# Design review: a minibinder against a Myxococcia putative addiction module antidote protein

The target was a putative addiction module antidote protein from Myxococcia, or possibly one domain of it.

Target sequence: MMPRRGRSYEETLFERLRDHEYAVEYLNAVLASDGPDATGTFLAALRSVAKAQELTMVELARDAELGRQALYRSLSQEGNPELDTLTRVLRELGLRLAVESAA

Starting binder: HPTLDELMEALFEIAFNNKPVEEFEKAMNEAIEIAKENYSEEEAKDFEEEAKALFKQFLEIKGVDSKKYFQ

In silico complex, binder last:
Amino acid sequence: MMPRRGRSYEETLFERLRDHEYAVEYLNAVLASDGPDATGTFLAALRSVAKAQELTMVELARDAELGRQALYRSLSQEGNPELDTLTRVLRELGLRLAVESAA
Amino acid sequence: HPTLDELMEALFEIAFNNKPVEEFEKAMNEAIEIAKENYSEEEAKDFEEEAKALFKQFLEIKGVDSKKYFQ
Repeated sequence: MMPRRGRSYEETLFERLRDHEYAVEYLNAVLASDGPDATGTFLAALRSVAKAQELTMVELARDAELGRQALYRSLSQEGNPELDTLTRVLRELGLRLAVESAA
Repeated sequence: HPTLDELMEALFEIAFNNKPVEEFEKAMNEAIEIAKENYSEEEAKDFEEEAKALFKQFLEIKGVDSKKYFQ
């Protein structure tokens, strides 16, 4: 059901992303979409999950042991983080990578 | 007054929201002044260096020539 008041999709999304299981489903759905900018969309989704957990980018950089400049480059729309960087970021969000069969 | 981390987070907000370069530059210069006025010379210098490094990265990602902003 759509929100009753004129709240944006983004406002209700942040509320739902506080639920850890919902955040996992959201991130996996973004990866499955295969859109023309799938990587950038996924990185933006990671930033949204961090914001929903009230984790600042300064804190994320410190906790993942990344320089602040490196965090910005890695998580920007144009970012292409190395696997190790992505794993560190996910870990600070309470997440880890898993491989599933495509079939 | 804001903490140095809060000042840096404000710059991150501008950068990740892809705001105009002029908005980042203005916010950065204001944050540097706050750091100089409220923190040690060493802390303010470290903040200024980090903020300018982030600004340079922001300009690079936007495809903007940084020469106009650094000498």

All structures and binding effects described here were predicted by computation, and none was measured experimentally.

## 1. F12->Y

Carrying F12->Y, the binder was predicted to bind far worse than the template (the best design so far, here the starting binder). In binder helix 1, F12 had packed against target M57, V58, R68 and Y72. Tyrosine lost the R68 contact, and the salt bridge from binder D5 to target R62 also disappeared. The added hydroxyl may have fitted poorly in this largely nonpolar site.

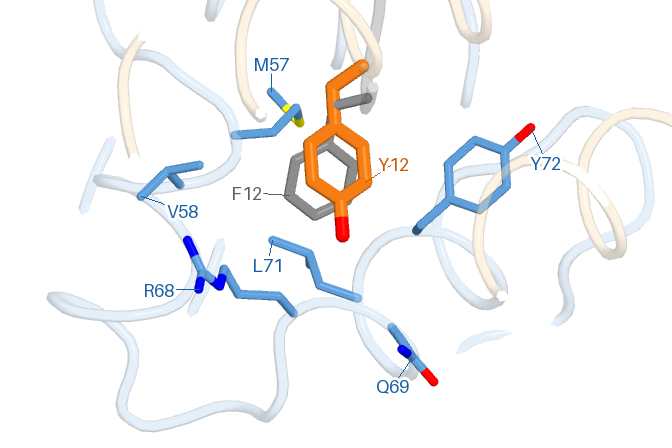
F12->Y, with the old side chain in gray, the new one in orange, and target residues including M57, V58, R68 and Y72 in blue. These views use one predicted model apiece and draw its polar contacts as dashes; the text counts only contacts that most of the models share.

## 2. F16->A

The F16->A variant bound far less tightly than the template in the model. One turn beyond position 12, the binder's F16 ring had reached target R47, M57, Y72, L75 and S76. Alanine kept only R47, and binder F58 lost target Y72. A methyl group was probably too small to cover this broad patch.

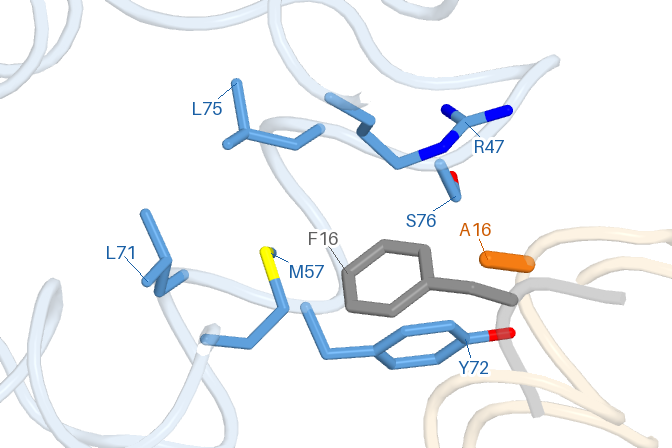
F16->A beside target R47, M57, Y72, L75 and S76.

## 3. Q57->Y

Versus the template, Q57->Y was predicted to bind worse. From binder helix 3, glutamine and tyrosine both lay against target Q69, Y72 and R73. The ring brought no new partners, and the contacts did not explain the decline.

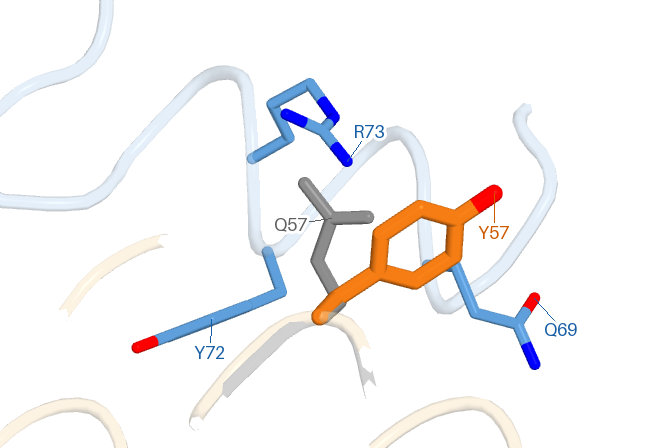
Q57->Y beside target Q69, Y72 and R73.

## 4. F16->W

Against the target, the F16->W variant performed far worse than the template in the predictions. Tryptophan retained most of phenylalanine's partners but lost target S76. Binder D5 also lost its salt bridge to target R62, and binder F58 its contact with target Y72, suggesting that the larger ring disturbed the surrounding fit.

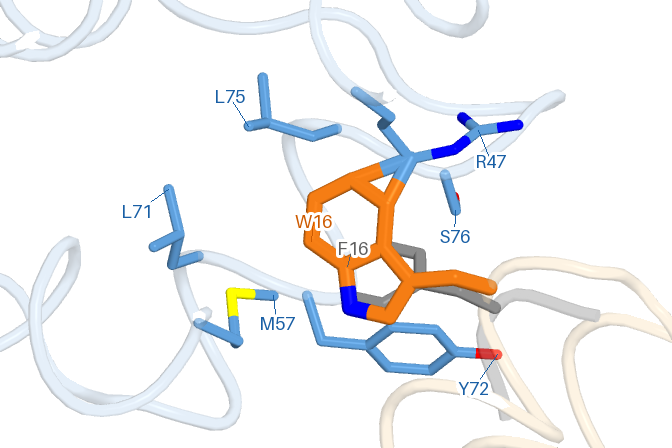
F16->W beside target R47, M57, Y72, L75 and S76.

## 5. E9->L

With E9->L, predicted binding was severely impaired relative to the template. In binder helix 1, E9 had rested against target T56, M57 and V58 and hydrogen-bonded to the backbone of M57 and V58. A leucine side chain cannot form such bonds, which may have contributed, but it could not be placed reliably and its contacts remained unknown.

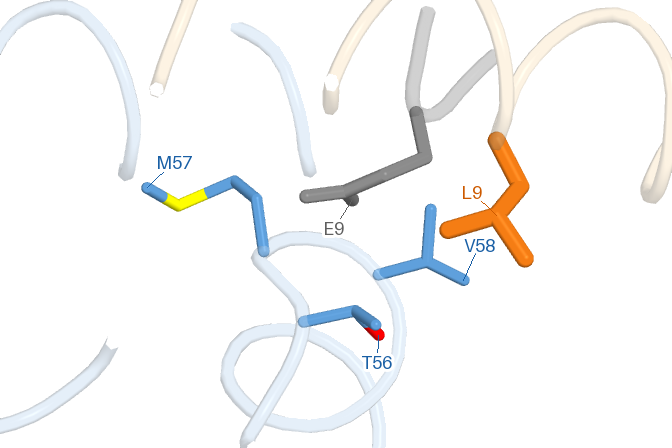
E9->L beside target T56, M57 and V58.

## 6. A53->V + Q57->I

The A53->V + Q57->I variant was predicted to bind about as tightly as the template. In binder helix 3, A53 had only grazed target Q69, whereas valine packed against it. Isoleucine kept glutamine's contacts with target Q69, Y72 and R73, while binder D5 lost its salt bridge to target R62. Gains and losses may have cancelled, and the pair was not adopted.

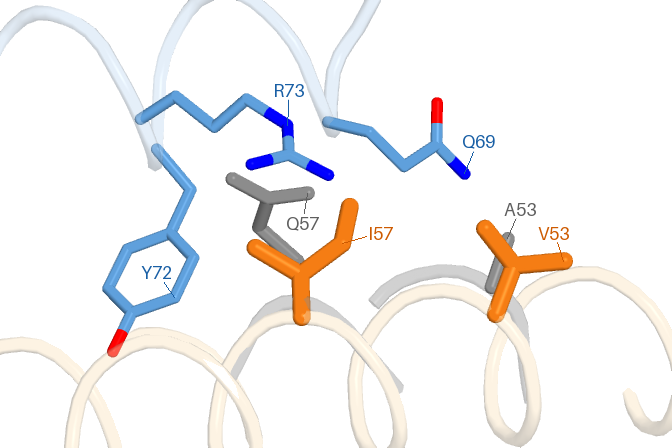
A53->V + Q57->I beside target Q69, Y72 and R73.

## 7. E9->D

Compared with the template, E9->D bound worse in the model. Aspartate touched only target V58 and lost glutamate's backbone hydrogen bonds, while binder D5 and F12 no longer packed against V58. The charge was preserved, but a side chain one carbon shorter apparently could not carry it to the target backbone.

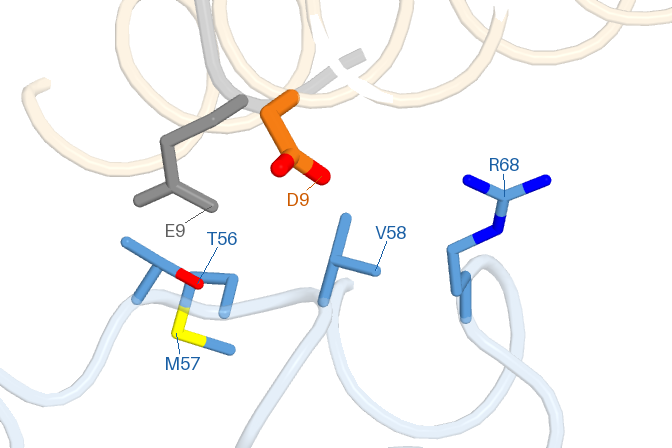
E9->D beside target T56, M57, V58 and R68.

## 8. E9->S

In predicted binding, the E9->S variant performed worse than the template. Serine still touched target T56 and V58 but gave up M57 and the backbone hydrogen bonds. As with aspartate, a polar group seemed insufficient without glutamate's reach.

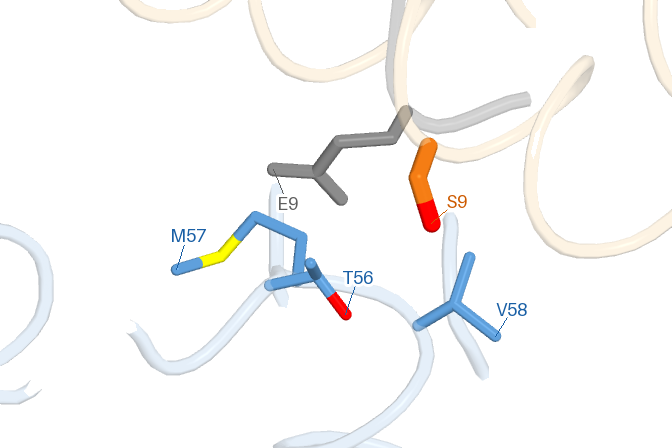
E9->S beside target T56, M57 and V58.

## 9. F12->V + E60->R

Carrying F12->V + E60->R, the binder was greatly impaired in predicted binding relative to the template. Binder F12 had filled the site between target M57, V58, R68 and Y72, and E60 in binder helix 3 had formed a salt bridge with target R73. Neither replacement could be positioned with confidence. Valine may have underfilled the site and arginine may have repelled R73, but their effects could not be separated.

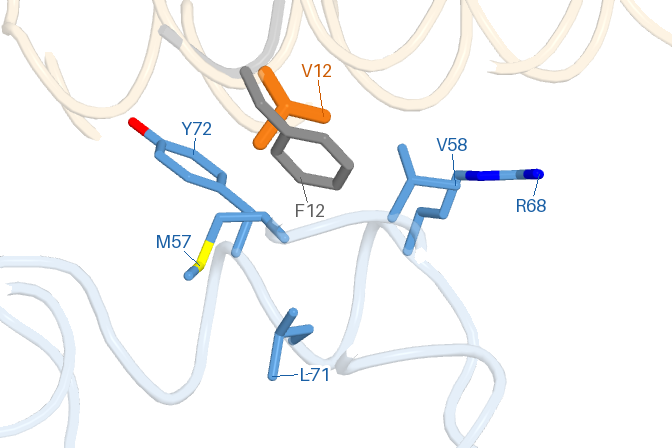
F12->V beside target M57, V58, R68, L71 and Y72.

## 10. V21->P

The V21->P variant was predicted to bind more tightly than the template, and it became the new template. Neither valine nor proline at this position in binder helix 2 made lasting contact with the target, although binder F12 gained a contact with target L71. Proline restricts the backbone and may have adjusted how the helices sat, so any benefit was probably indirect.

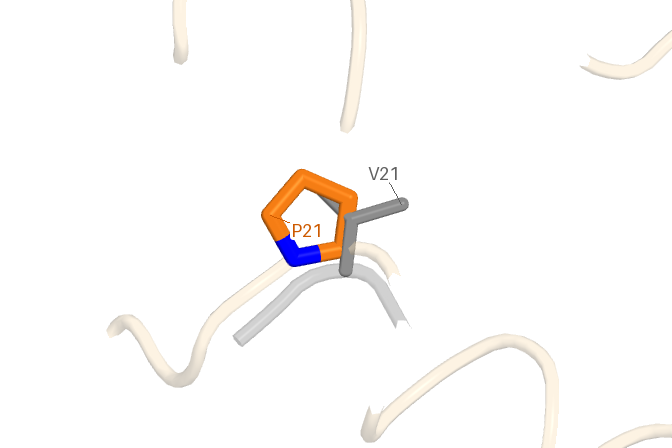
V21->P, with no target residue near enough to be drawn.

## 11. F16->E

Versus the new template, F16->E bound worse in the predictions. Glutamate retained target M57 and Y72 but lost R47, L75 and S76, and formed no salt bridge with R47. Binder helix 3 gained polar contacts, including a salt bridge from E60 to target R73, but these apparently did not make up for the ring's packing.

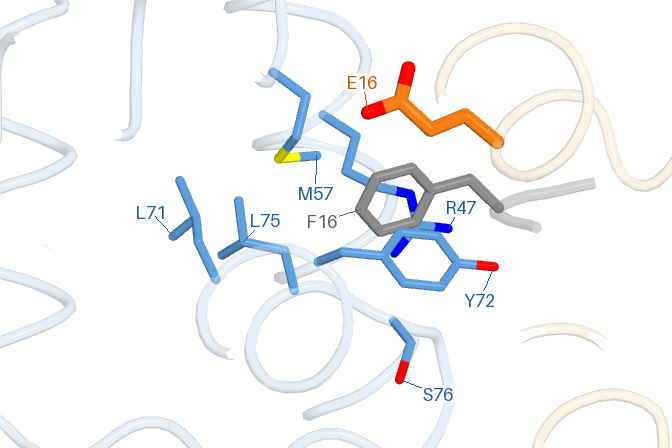
F16->E beside target R47, M57, Y72, L75 and S76.

## 12. E9->Q

Against the target, the E9->Q variant was predicted to perform far worse than the template. Glutamine kept the hydrogen bonds to the backbone of target M57 and V58, though it stopped packing against M57, and binder F12 lost target L71. These modest changes hardly explained so large a drop. A charged carboxylate may have been a much stronger partner for backbone NH groups than a neutral amide.

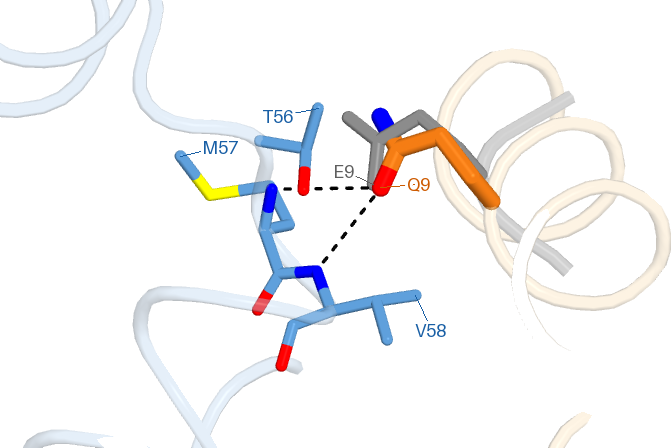
E9->Q beside target T56, M57 and V58.

## 13. E50->R

With E50->R, modelled binding was severely impaired in relation to the template. In binder helix 3, E50 had packed against target R68 and formed a salt bridge with it. Arginine put a positive charge close to R68 instead, probably turning attraction into repulsion.

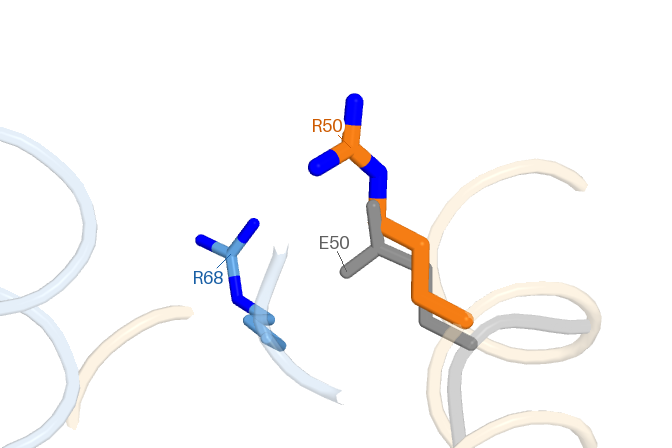
E50->R beside target R68.

## 14. F12->H

The F12->H variant was predicted to bind far less tightly than the template. Binder F12 had contacted target M57, V58, R68, L71 and Y72, while histidine had no dependable placement. Its polar ring may have suited this site poorly, as suspected for tyrosine's hydroxyl.

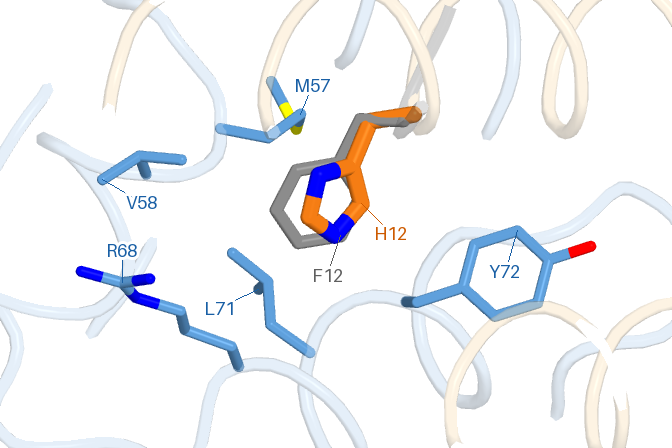
F12->H beside target M57, V58, R68, L71 and Y72.

## 15. H1->G + Q57->I

Versus the template, H1->G + Q57->I bound better in the model, and both edits were carried forward. Binder position 1, in a loop, had no stable target contact before or after. At binder position 57, glutamine had touched target Q69 and Y72, and isoleucine added R73. Binder E60 gained a salt bridge to R73, while binder F12 lost target L71.

Isoleucine may have suited the nonpolar parts of these target side chains. However, neither edit was tested alone, and Q57->I had brought no net gain alongside A53->V, so the credit remained with the pair.

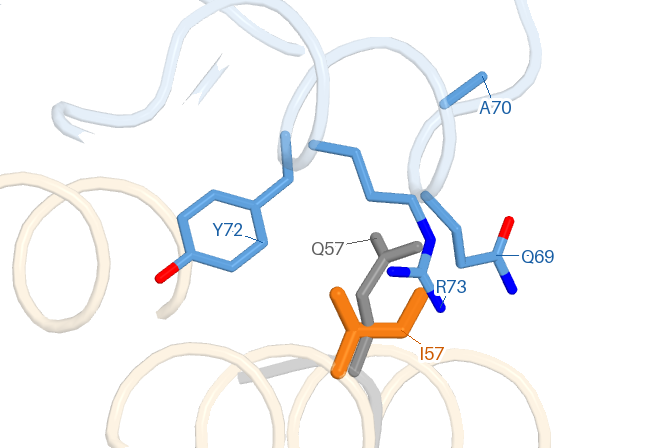
Q57->I beside target Q69, A70, Y72 and R73.

## 16. F16->M

The F16->M variant performed far worse than the updated template in computed binding. Methionine kept target R47, M57 and Y72 but missed L75 and S76. Binder M8 also lost target R68, and binder I61 lost target E78. A flexible hydrophobic chain seemed a poor substitute for the flat ring.

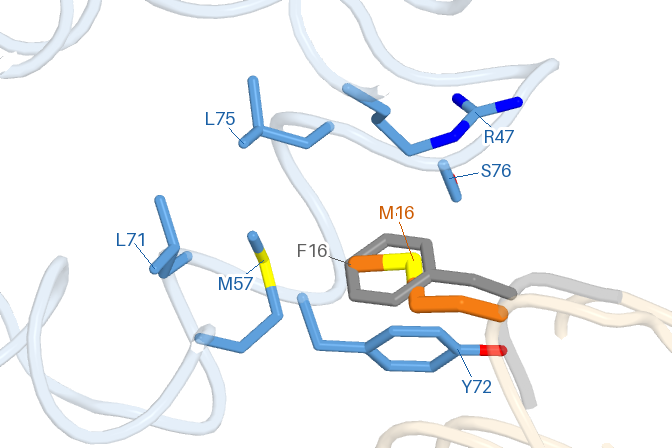
F16->M beside target R47, M57, Y72, L75 and S76.

## 17. F12->L

Carrying F12->L, the binder improved on the template in predicted binding, and the edit was kept. Leucine retained target M57 and R68 but gave up V58 and Y72. Binder E9 gained packing against target V58, while binder A53 lost target Q69. The contacts alone did not explain the gain. Leucine, fully nonpolar and longer than valine, may have filled the site while letting helix 1 settle better than phenylalanine had.

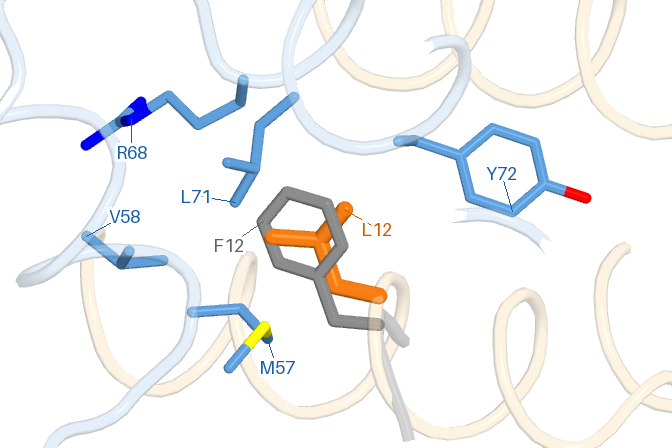
F12->L beside target M57, V58, R68, L71 and Y72.

## The final design

The best design combined H1->G + F12->L + V21->P + Q57->I. It was predicted to bind far better than the starting binder, and its interface was modelled with confidence.

Final sequence: GPTLDELMEALLEIAFNNKPPEEFEKAMNEAIEIAKENYSEEEAKDFEEEAKALFKIFLEIKGVDSKKYFQ

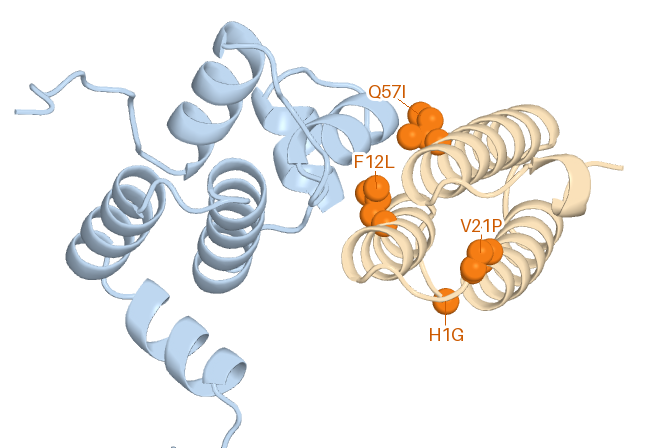
The final complex, with the target in pale blue, the binder in pale orange, and side chains that differ from the start as orange spheres.

## What this target wanted from a binder

The predictions favored an interface carried by binder helices 1 and 3. On helix 1, they favored glutamate at position 9, apparently for both its reach and its charge at the backbone of target M57 and V58. Position 12 did best with leucine, followed by phenylalanine. Position 16 did best with phenylalanine spread across target R47, M57, Y72, L75 and S76.

Around this core, the favored design paired binder D5 with target R62 and R68, binder E50 with target R68, and binder E60 with target R73. Of these acids, only E50 was tested alone. Binder A15, L54, I57, F58 and I61 supplied nonpolar packing around target Y72. Proline at binder position 21 was favored without direct contact, and isoleucine at 57 was favored together with glycine at 1.

The predictions argued against shortening or neutralizing binder E9, placing polar rings at position 12, exchanging F16 for smaller, larger, flexible or charged side chains, using tyrosine at 57, and setting a positive charge opposite target R68.